# Nanobody design against a Methanothermobacter DUF3194 protein

The nanobody covers an exposed strand, the helix beside it and the adjoining loops of its target, a DUF3194 domain-containing protein from Methanothermobacter. All structures and binding outcomes here are computed, and none is measured.

Target sequence: MKKLTKEDSDKIAKLLSTTIEKFIFSKISKKEIRDIDITIVLDYEKGLDVDISIELIPYESSKIEPEIVKEAINLAYKELDQHIQHLDAPP

Starting nanobody (VHH): QVQLVESGGGLVQAGGSLRLSCAASGSDFSIYTMGWYRQAPGKQREVVATSTSDGRTNYADSVKGRFTISRDNDKNTVDLQMNNLKPEDTADYYCRADVRLGRSFFVIYWGQGTQVTVSS

Modelled complex:
Amino acid sequence: MKKLTKEDSDKIAKLLSTTIEKFIFSKISKKEIRDIDITIVLDYEKGLDVDISIELIPYESSKIEPEIVKEAINLAYKELDQHIQHLDAPP
Amino acid sequence: QVQLVESGGGLVQAGGSLRLSCAASGSDFSIYTMGWYRQAPGKQREVVATSTSDGRTNYADSVKGRFTISRDNDKNTVDLQMNNLKPEDTADYYCRADVRLGRSFFVIYWGQGTQVTVSS
């Protein structure tokens, strides 16, 4: 698996943010969400270990179904995997 | 690709000194936070010392005043000078490099480790 450069990671982060925000706002009104924080940890100890976390910061006391965040994380893993494997794929 | 290779480990008497060195390659090392971590048998890996890209250093309370981290961005090295060693410092010592890329990515690389044994 090709290691990410600063330029590549910046591009992928914007792509993931866009995809995740579209998914979240297809399920939850923008009036309910103040912010979406996405953190992606790439750990190269024994091969590549990826940890994606997403925090939805709601306005006031809004309650957000935990399954929406879980689905968003799964989508993020799929999107990232496609991007990384594409860099290694034959033409 | 970033590669980290540690050296300088070995057996040393309590009260003695050792200098660990980490040679880094494969990237612009100057933008990374570099650090030394250790793991004793049966324990979780813990931070020993870190040096941020802007030159700030931090130490675990258990090693303050005895250990000194230093980095050389021209040689792409980060060293750990360990003085007044104690048996409790016995562990595998690992070099780590991490960097924040943009707003969302943290990237972490590790060396393979070097063993330090401090005898009573």
């Amino acid at each position: 698996m090709k290691k990410l450069t600063k330029e590549d990671s910046d591009k992928i982060a914007k792509l993931l943010s866009t995809t995740i925000e579209k998914f979240i706002f297809s399920k939850i009104s923008k009036k309910e969400i103040r912010d979406i924080d996405i953190t992606i940890v790439l750990d190269y100890e024994k091969g590549l270990d990826v940890d994606i976390s997403i925090e939805l910061i709601p306005y006031e006391s809004s309650k957000i179904e935990p399954e929406i965040v879980k689905e968003a994380i799964n989508l993020a893993y799929k999107e990232l995997d496609q991007h990384i494997q594409h860099l290694d794929a034959p033409p | 690709q970033v590669q980290l290779v540690e050296s300088g480990g070995g057996l040393v008497q309590a009260g003695g000194s050792l200098r660990l060195s980490c040679a880094a390659s494969g990237s612009d090392f100057s933008i990374y936070t570099m650090g030394w971590y250790r793991q004793a048998p049966g324990k979780q890996r813990e931070v020993v010392a870190t040096s941020t890209s802007d030159g700030r250093t931090n130490y675990a309370d258990s090693v303050k005043g005895r250990f000194t981290i230093s980095r050389d961005n021209d040689k792409n090295t980060v060293d750990l000078q360990m003085n007044n060693l104690k048996p409790e410092d016995t562990a595998d010592y690992y070099c780590r490099a991490d960097v924040r890329l943009g707003r969302s990515f943290f990237v972490i690389y590790w060396g393979q480790g070097t063993q330090v044994t401090v005898s009573s």

Numbering runs sequentially along each chain and follows no antibody scheme. At the start, binder residues 104 to 108, in the CDR3 loop, form backbone hydrogen bonds along target residues Ile38 to Tyr44, much like an added strand. From the binder's framework, Arg45 forms a salt bridge with target Glu45, and Trp110 hydrogen-bonds to target Asp43.

1. The swap p.Ile108Arg replaces a CDR3 isoleucine that rests against target Val41 and Asp43 and pairs its backbone with Leu42 and Tyr44. The mutant comes out ahead of the starting design in the prediction and becomes the best design so far. Arg108 keeps these contacts except the Tyr44 bond. Elsewhere, binder Arg103 gains a backbone hydrogen bond to target Asp10 and binder Phe105 reaches target Leu80, while binder Val107 and Tyr109 leave target Leu42 and Tyr44, respectively. A positive charge probably suits the acidic surface around Asp43, although no salt bridge appears there.

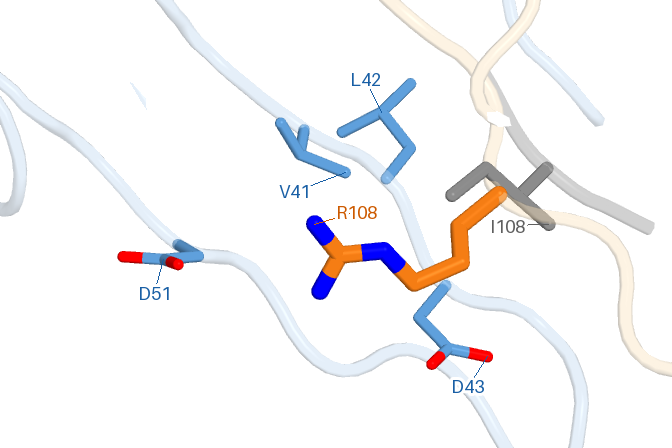
The p.Ile108Arg site, with the old side chain gray, the new one orange, and target Val41, Leu42, Asp43 and Asp51 blue. Dashes in these pictures mark polar contacts in a single prediction; the text counts only contacts that most of the models share.

2. In p.Asp98Trp, tryptophan replaces an aspartate near the start of CDR3 that only grazes target Val41. The result is a large predicted loss against the best design so far. The binder cannot be placed reliably on the target. So faint a contact hardly explains this, but the bulky ring may disturb the shape of the loop.

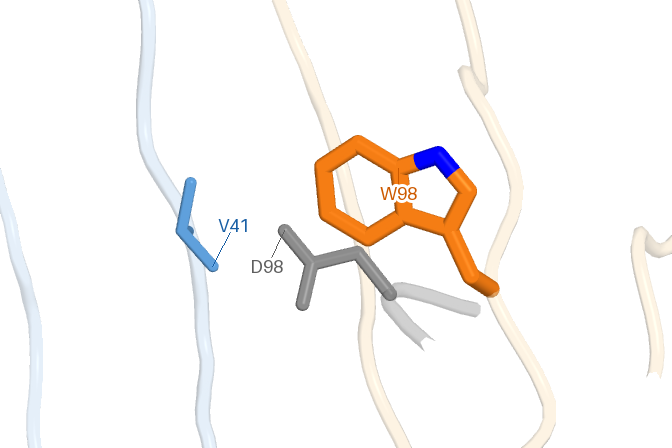
The p.Asp98Trp swap beside target Val41.

3. The swap p.Leu101His changes a CDR3 leucine that lies against target Leu4, Lys6 and Ser9, where the helix begins. This mutant falls far behind in the prediction. Histidine merely brushes target Lys6 and Asp10, binder Arg103 loses its bond to Asp10, and binder Phe105 parts from target Leu4 and Leu80. Leucine's nonpolar tip may brace the loop against the helix in a way the more polar ring cannot.

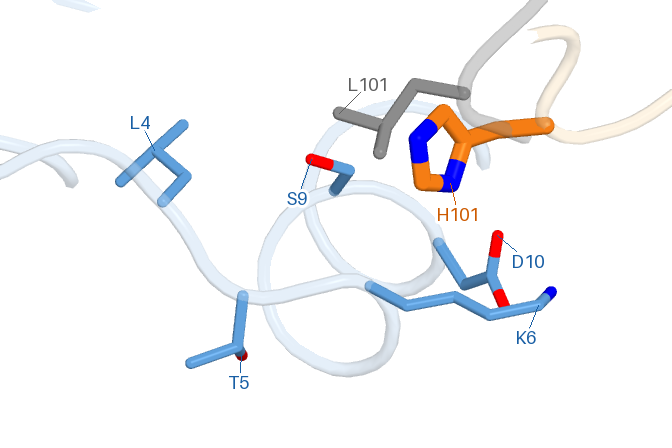
The p.Leu101His swap with target Leu4, Thr5, Lys6, Ser9 and Asp10.

4. With p.Arg108Ser, serine replaces the arginine that covers target Val41 and Asp43 and bonds to the Leu42 backbone. A large predicted loss follows. No dependable binding arrangement emerges. Serine probably offers too little, having neither isoleucine's nonpolar bulk nor arginine's reach and charge.

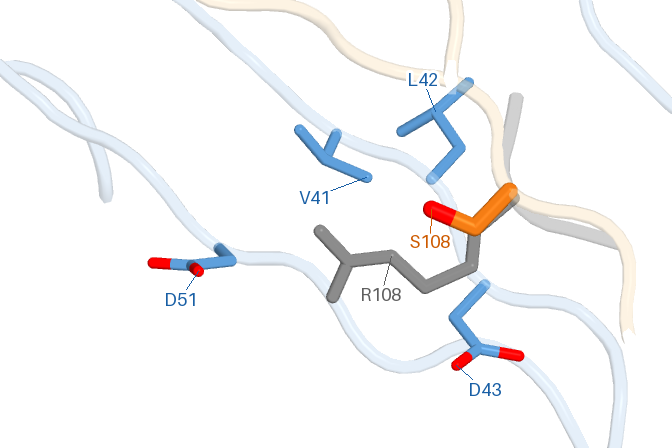
The p.Arg108Ser mutant laid onto the earlier pose, with target Val41, Leu42, Asp43 and Asp51.

5. The swap p.Leu101Val shortens the side chain that meets target Leu4, Lys6 and Ser9. The prediction puts it far behind the best design so far. Valine holds no consistent contact with the target, and binder Arg103 and Phe105 lose the same contacts as with histidine. Nonpolar character alone seems insufficient without leucine's length and shape.

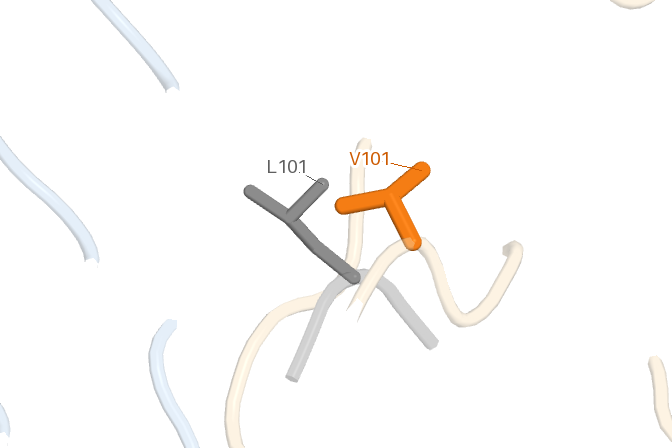
The p.Leu101Val site with the old binder laid onto the new pose and no target residues drawn.

6. In p.Leu101Glu, an acidic side chain takes the same leucine's place beside target Leu4, Lys6 and Ser9. The predicted loss is large. The binder's position becomes uncertain. Glutamate could in principle pair with target Lys6, but that apparently does not repay the cost of putting a charge against Leu4.

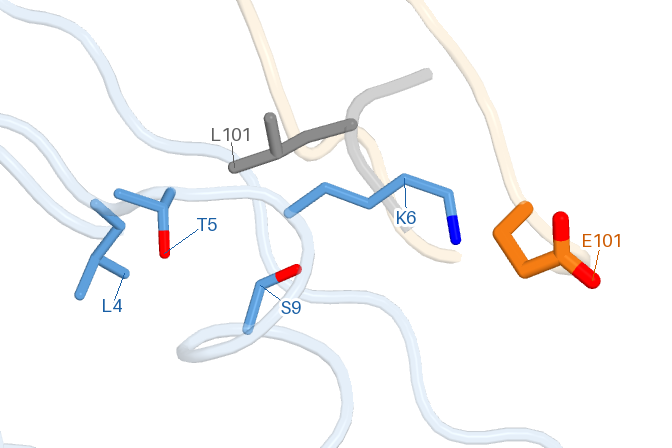
The p.Leu101Glu mutant superimposed on the earlier pose, near target Leu4, Thr5, Lys6 and Ser9.

7. The swap p.Val107Phe enlarges a CDR3 valine that leans on target Tyr44. It comes out far behind in the prediction. The modelled complex is too uncertain to read contacts from. Valine favors an extended backbone and takes little room, so a phenyl ring may crowd the target and upset the strand pairing.

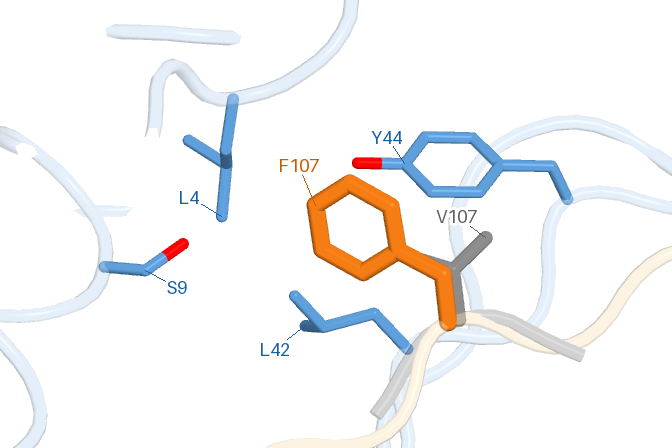
The p.Val107Phe swap among target Leu4, Ser9, Leu42 and Tyr44.

8. With p.Gly102Tyr, an aromatic side chain is added to a CDR3 glycine in light contact with target Lys6, Ser9 and Asp10. The outcome is a predicted loss. Tyrosine only skims target Asp10 and Ala13. Binder Leu101 loses target Leu4 and Lys6, and binder Arg103 loses its Asp10 bond, although binder Arg108 gains a salt bridge with target Asp51. Glycine's small size or flexibility probably lets the loop sit close to the helix.

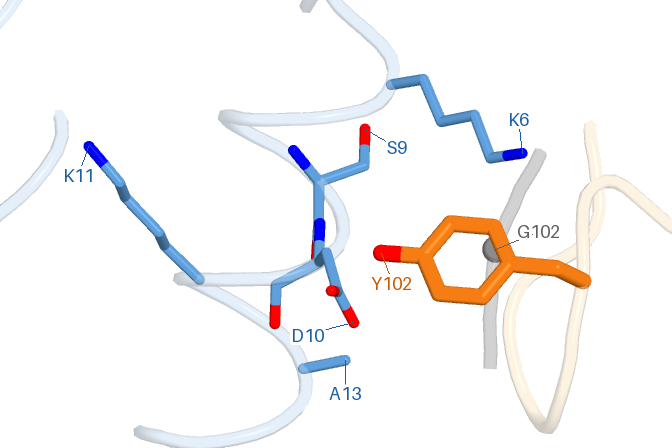
The p.Gly102Tyr swap facing target Lys6, Ser9, Asp10, Lys11 and Ala13.

9. The swap p.Phe105Asp replaces the CDR3 ring lodged between strand and helix, among target Leu4, Ser9, Ile12, Ala13, Ile40, Leu42 and Leu80. In the prediction, the mutant trails by a wide margin. It finds no convincing placement. Aspartate would leave much of this largely hydrophobic pocket empty while burying a charge in it, which is the likely cause.

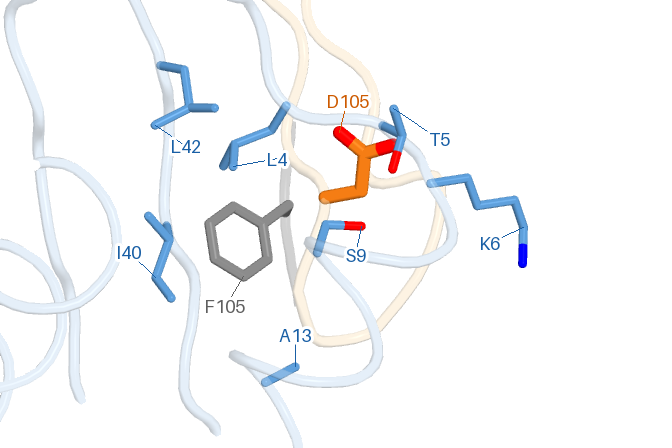
The p.Phe105Asp mutant laid onto the earlier pose, with target residues including Leu4, Ser9, Ala13, Ile40 and Leu42.

10. In p.Phe106Asn, asparagine replaces a CDR3 phenylalanine that lies across target Thr39 and Val41 and shares backbone hydrogen bonds with Ile40 and Leu42. This brings a large predicted loss. The binder has no well-defined position on the target. A small polar residue probably covers Val41 poorly, and asparagine is also less inclined to form a strand.

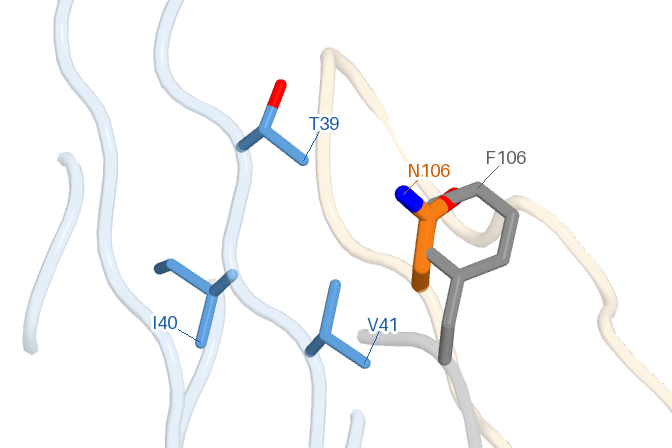
The p.Phe106Asn swap over target Thr39, Ile40 and Val41.

11. The swap p.Phe105Met substitutes a flexible nonpolar chain for the ring that touches target Leu4, Ser9, Ile12, Ala13, Ile40, Leu42 and Leu80. It finishes far behind in the prediction. Methionine retains only Ser9, Ile12, Ile40 and Leu42. Binder Val107 regains target Leu42, but binder Leu101 slips from target Leu4 and Lys6, and binder Arg103 no longer bonds to target Asp10. The pocket appears to need the ring's breadth as well as its hydrophobicity.

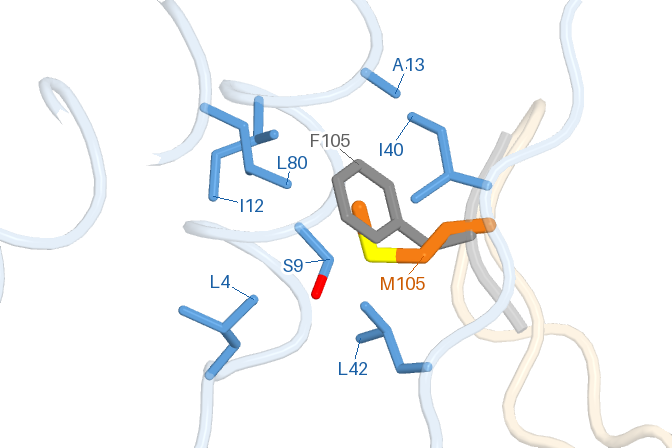
The p.Phe105Met swap with target Leu4, Ser9, Ile12, Ala13, Ile40, Leu42 and Leu80.

12. With p.Arg108Tyr, a ring replaces the arginine lying along target Val41 and Asp43 and paired with the Leu42 backbone. The mutant shows a large predicted loss. Its placement is too doubtful to assign contacts. Size alone seems not to be what this position needs, and tyrosine may be too broad and rigid where isoleucine and arginine both fit.

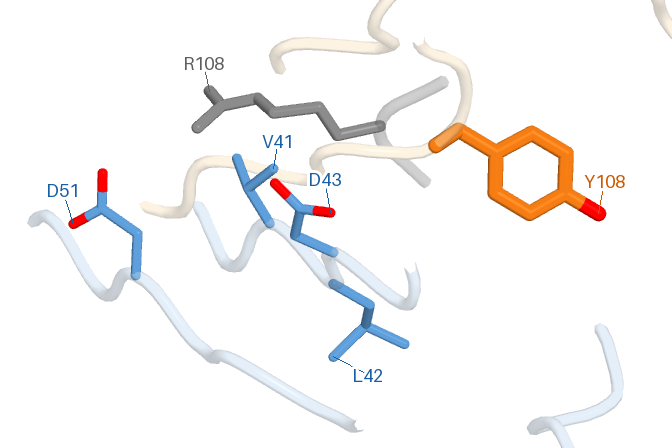
The p.Arg108Tyr mutant superimposed on the earlier pose, beside target Val41, Leu42, Asp43 and Asp51.

13. The swap p.Phe106Leu trims the residue that covers target Thr39 and Val41 and pairs with the backbone of Ile40 and Leu42. It yields a predicted gain and joins Arg108 in the best design so far. Leucine preserves all of these contacts, while binder Phe105 loses touch with target Ala13. The contacts do not explain the gain, though a smaller nonpolar side chain may sit more comfortably on the strand.

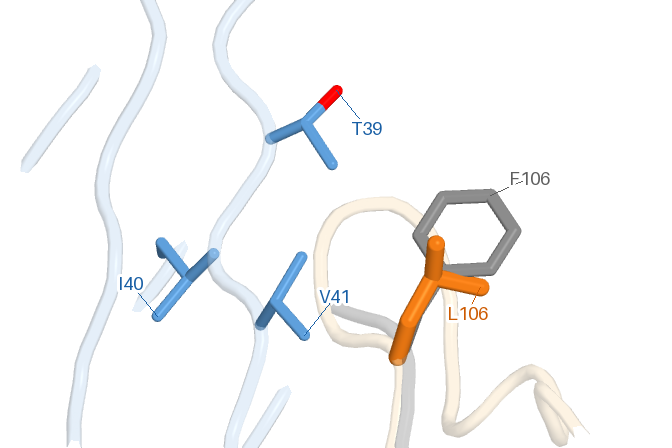
The p.Phe106Leu swap over target Thr39, Ile40 and Val41.

14. In p.Phe105Tyr, a hydroxyl is added to the ring that now contacts target Leu4, Ser9, Ile12, Ile40 and Leu42. Against the best design so far, the predicted loss is large. The binder shifts, with tyrosine hydrogen-bonding to target Asp10 and resting on Asp10, Ala13 and Ile40. Binder Val107 recovers target Leu42 and binder Arg108 bonds to the target Tyr44 backbone, but binder Leu101 leaves target Leu4 and Ser9, and binder Arg103 loses its Asp10 bond. The hydroxyl's need for a polar partner probably draws the ring from its seat.

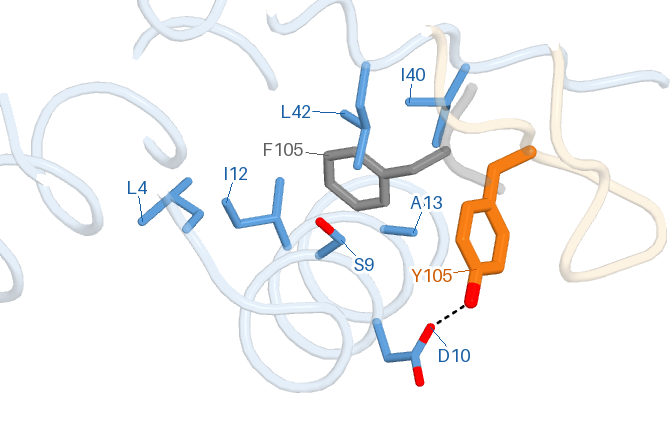
The p.Phe105Tyr swap with target Leu4, Ser9, Asp10, Ile12, Ala13, Ile40 and Leu42.

15. The swap p.Arg103Leu removes the charge from a CDR3 residue that touches target Asp10 and hydrogen-bonds to it through the binder backbone. The mutant comes out about level in the prediction and is not carried forward. Leucine keeps both interactions and also meets target Lys14, while binder Gln1 reaches target Pro90. A backbone bond needs no particular side chain, which may explain the tolerance.

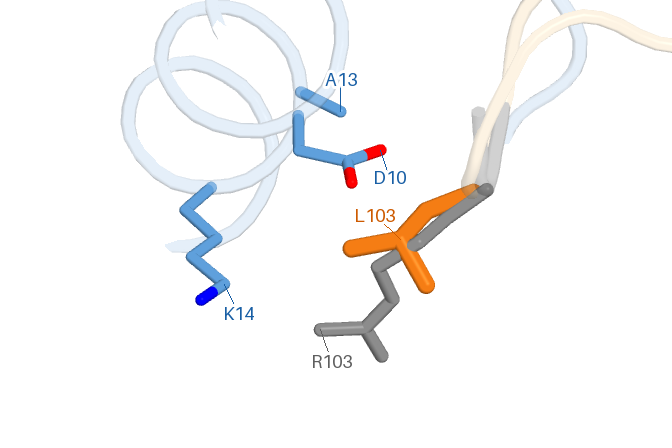
The p.Arg103Leu swap beside target Asp10, Ala13 and Lys14.

16. With p.Leu106Pro, proline replaces the leucine that sits over target Thr39 and Val41 and bonds to the backbone of Ile40 and Leu42. The prediction leaves it far behind. No trustworthy arrangement of the complex results. Proline lacks a backbone amide hydrogen and bends the chain, so it probably breaks the strand pairing.

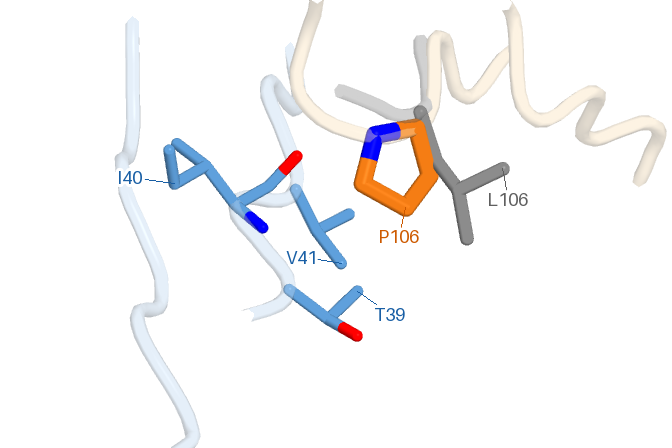
The p.Leu106Pro mutant laid onto the earlier pose, with target Thr39, Ile40 and Val41.

The best design overall carries p.Ile108Arg and p.Phe106Leu. It comes out far ahead of the starting nanobody in the prediction, and its interface is modelled with moderate confidence.

Final sequence: QVQLVESGGGLVQAGGSLRLSCAASGSDFSIYTMGWYRQAPGKQREVVATSTSDGRTNYADSVKGRFTISRDNDKNTVDLQMNNLKPEDTADYYCRADVRLGRSFLVRYWGQGTQVTVSS

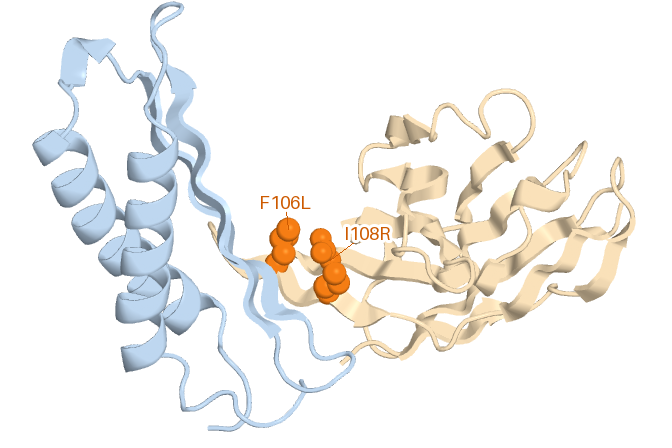
The whole final complex, with the target pale blue, the binder pale orange and the changed side chains, Leu106 and Arg108, as orange spheres.

The predictions favor a binder whose CDR3 pairs with the target strand at Ile40 and Leu42 and sets Phe105 into the hydrophobic pocket between strand and helix. Along the paired stretch, they favor leucine at binder position 106, compact valine at 107, and arginine at 108 near target Asp43. On the helix side, they favor binder Leu101 reaching target Leu4, followed by glycine at 102, while position 103 accepts either arginine or leucine. Binder Arg45 and Trp110 keep their framework contacts, but their contribution is untested.

The predictions argue against charge, a hydroxyl or a slimmer chain at binder position 105, shorter or polar residues at 101, asparagine or proline at 106, and serine at 108. They also disfavor the aromatic rings tried at 98, 102, 107 and 108.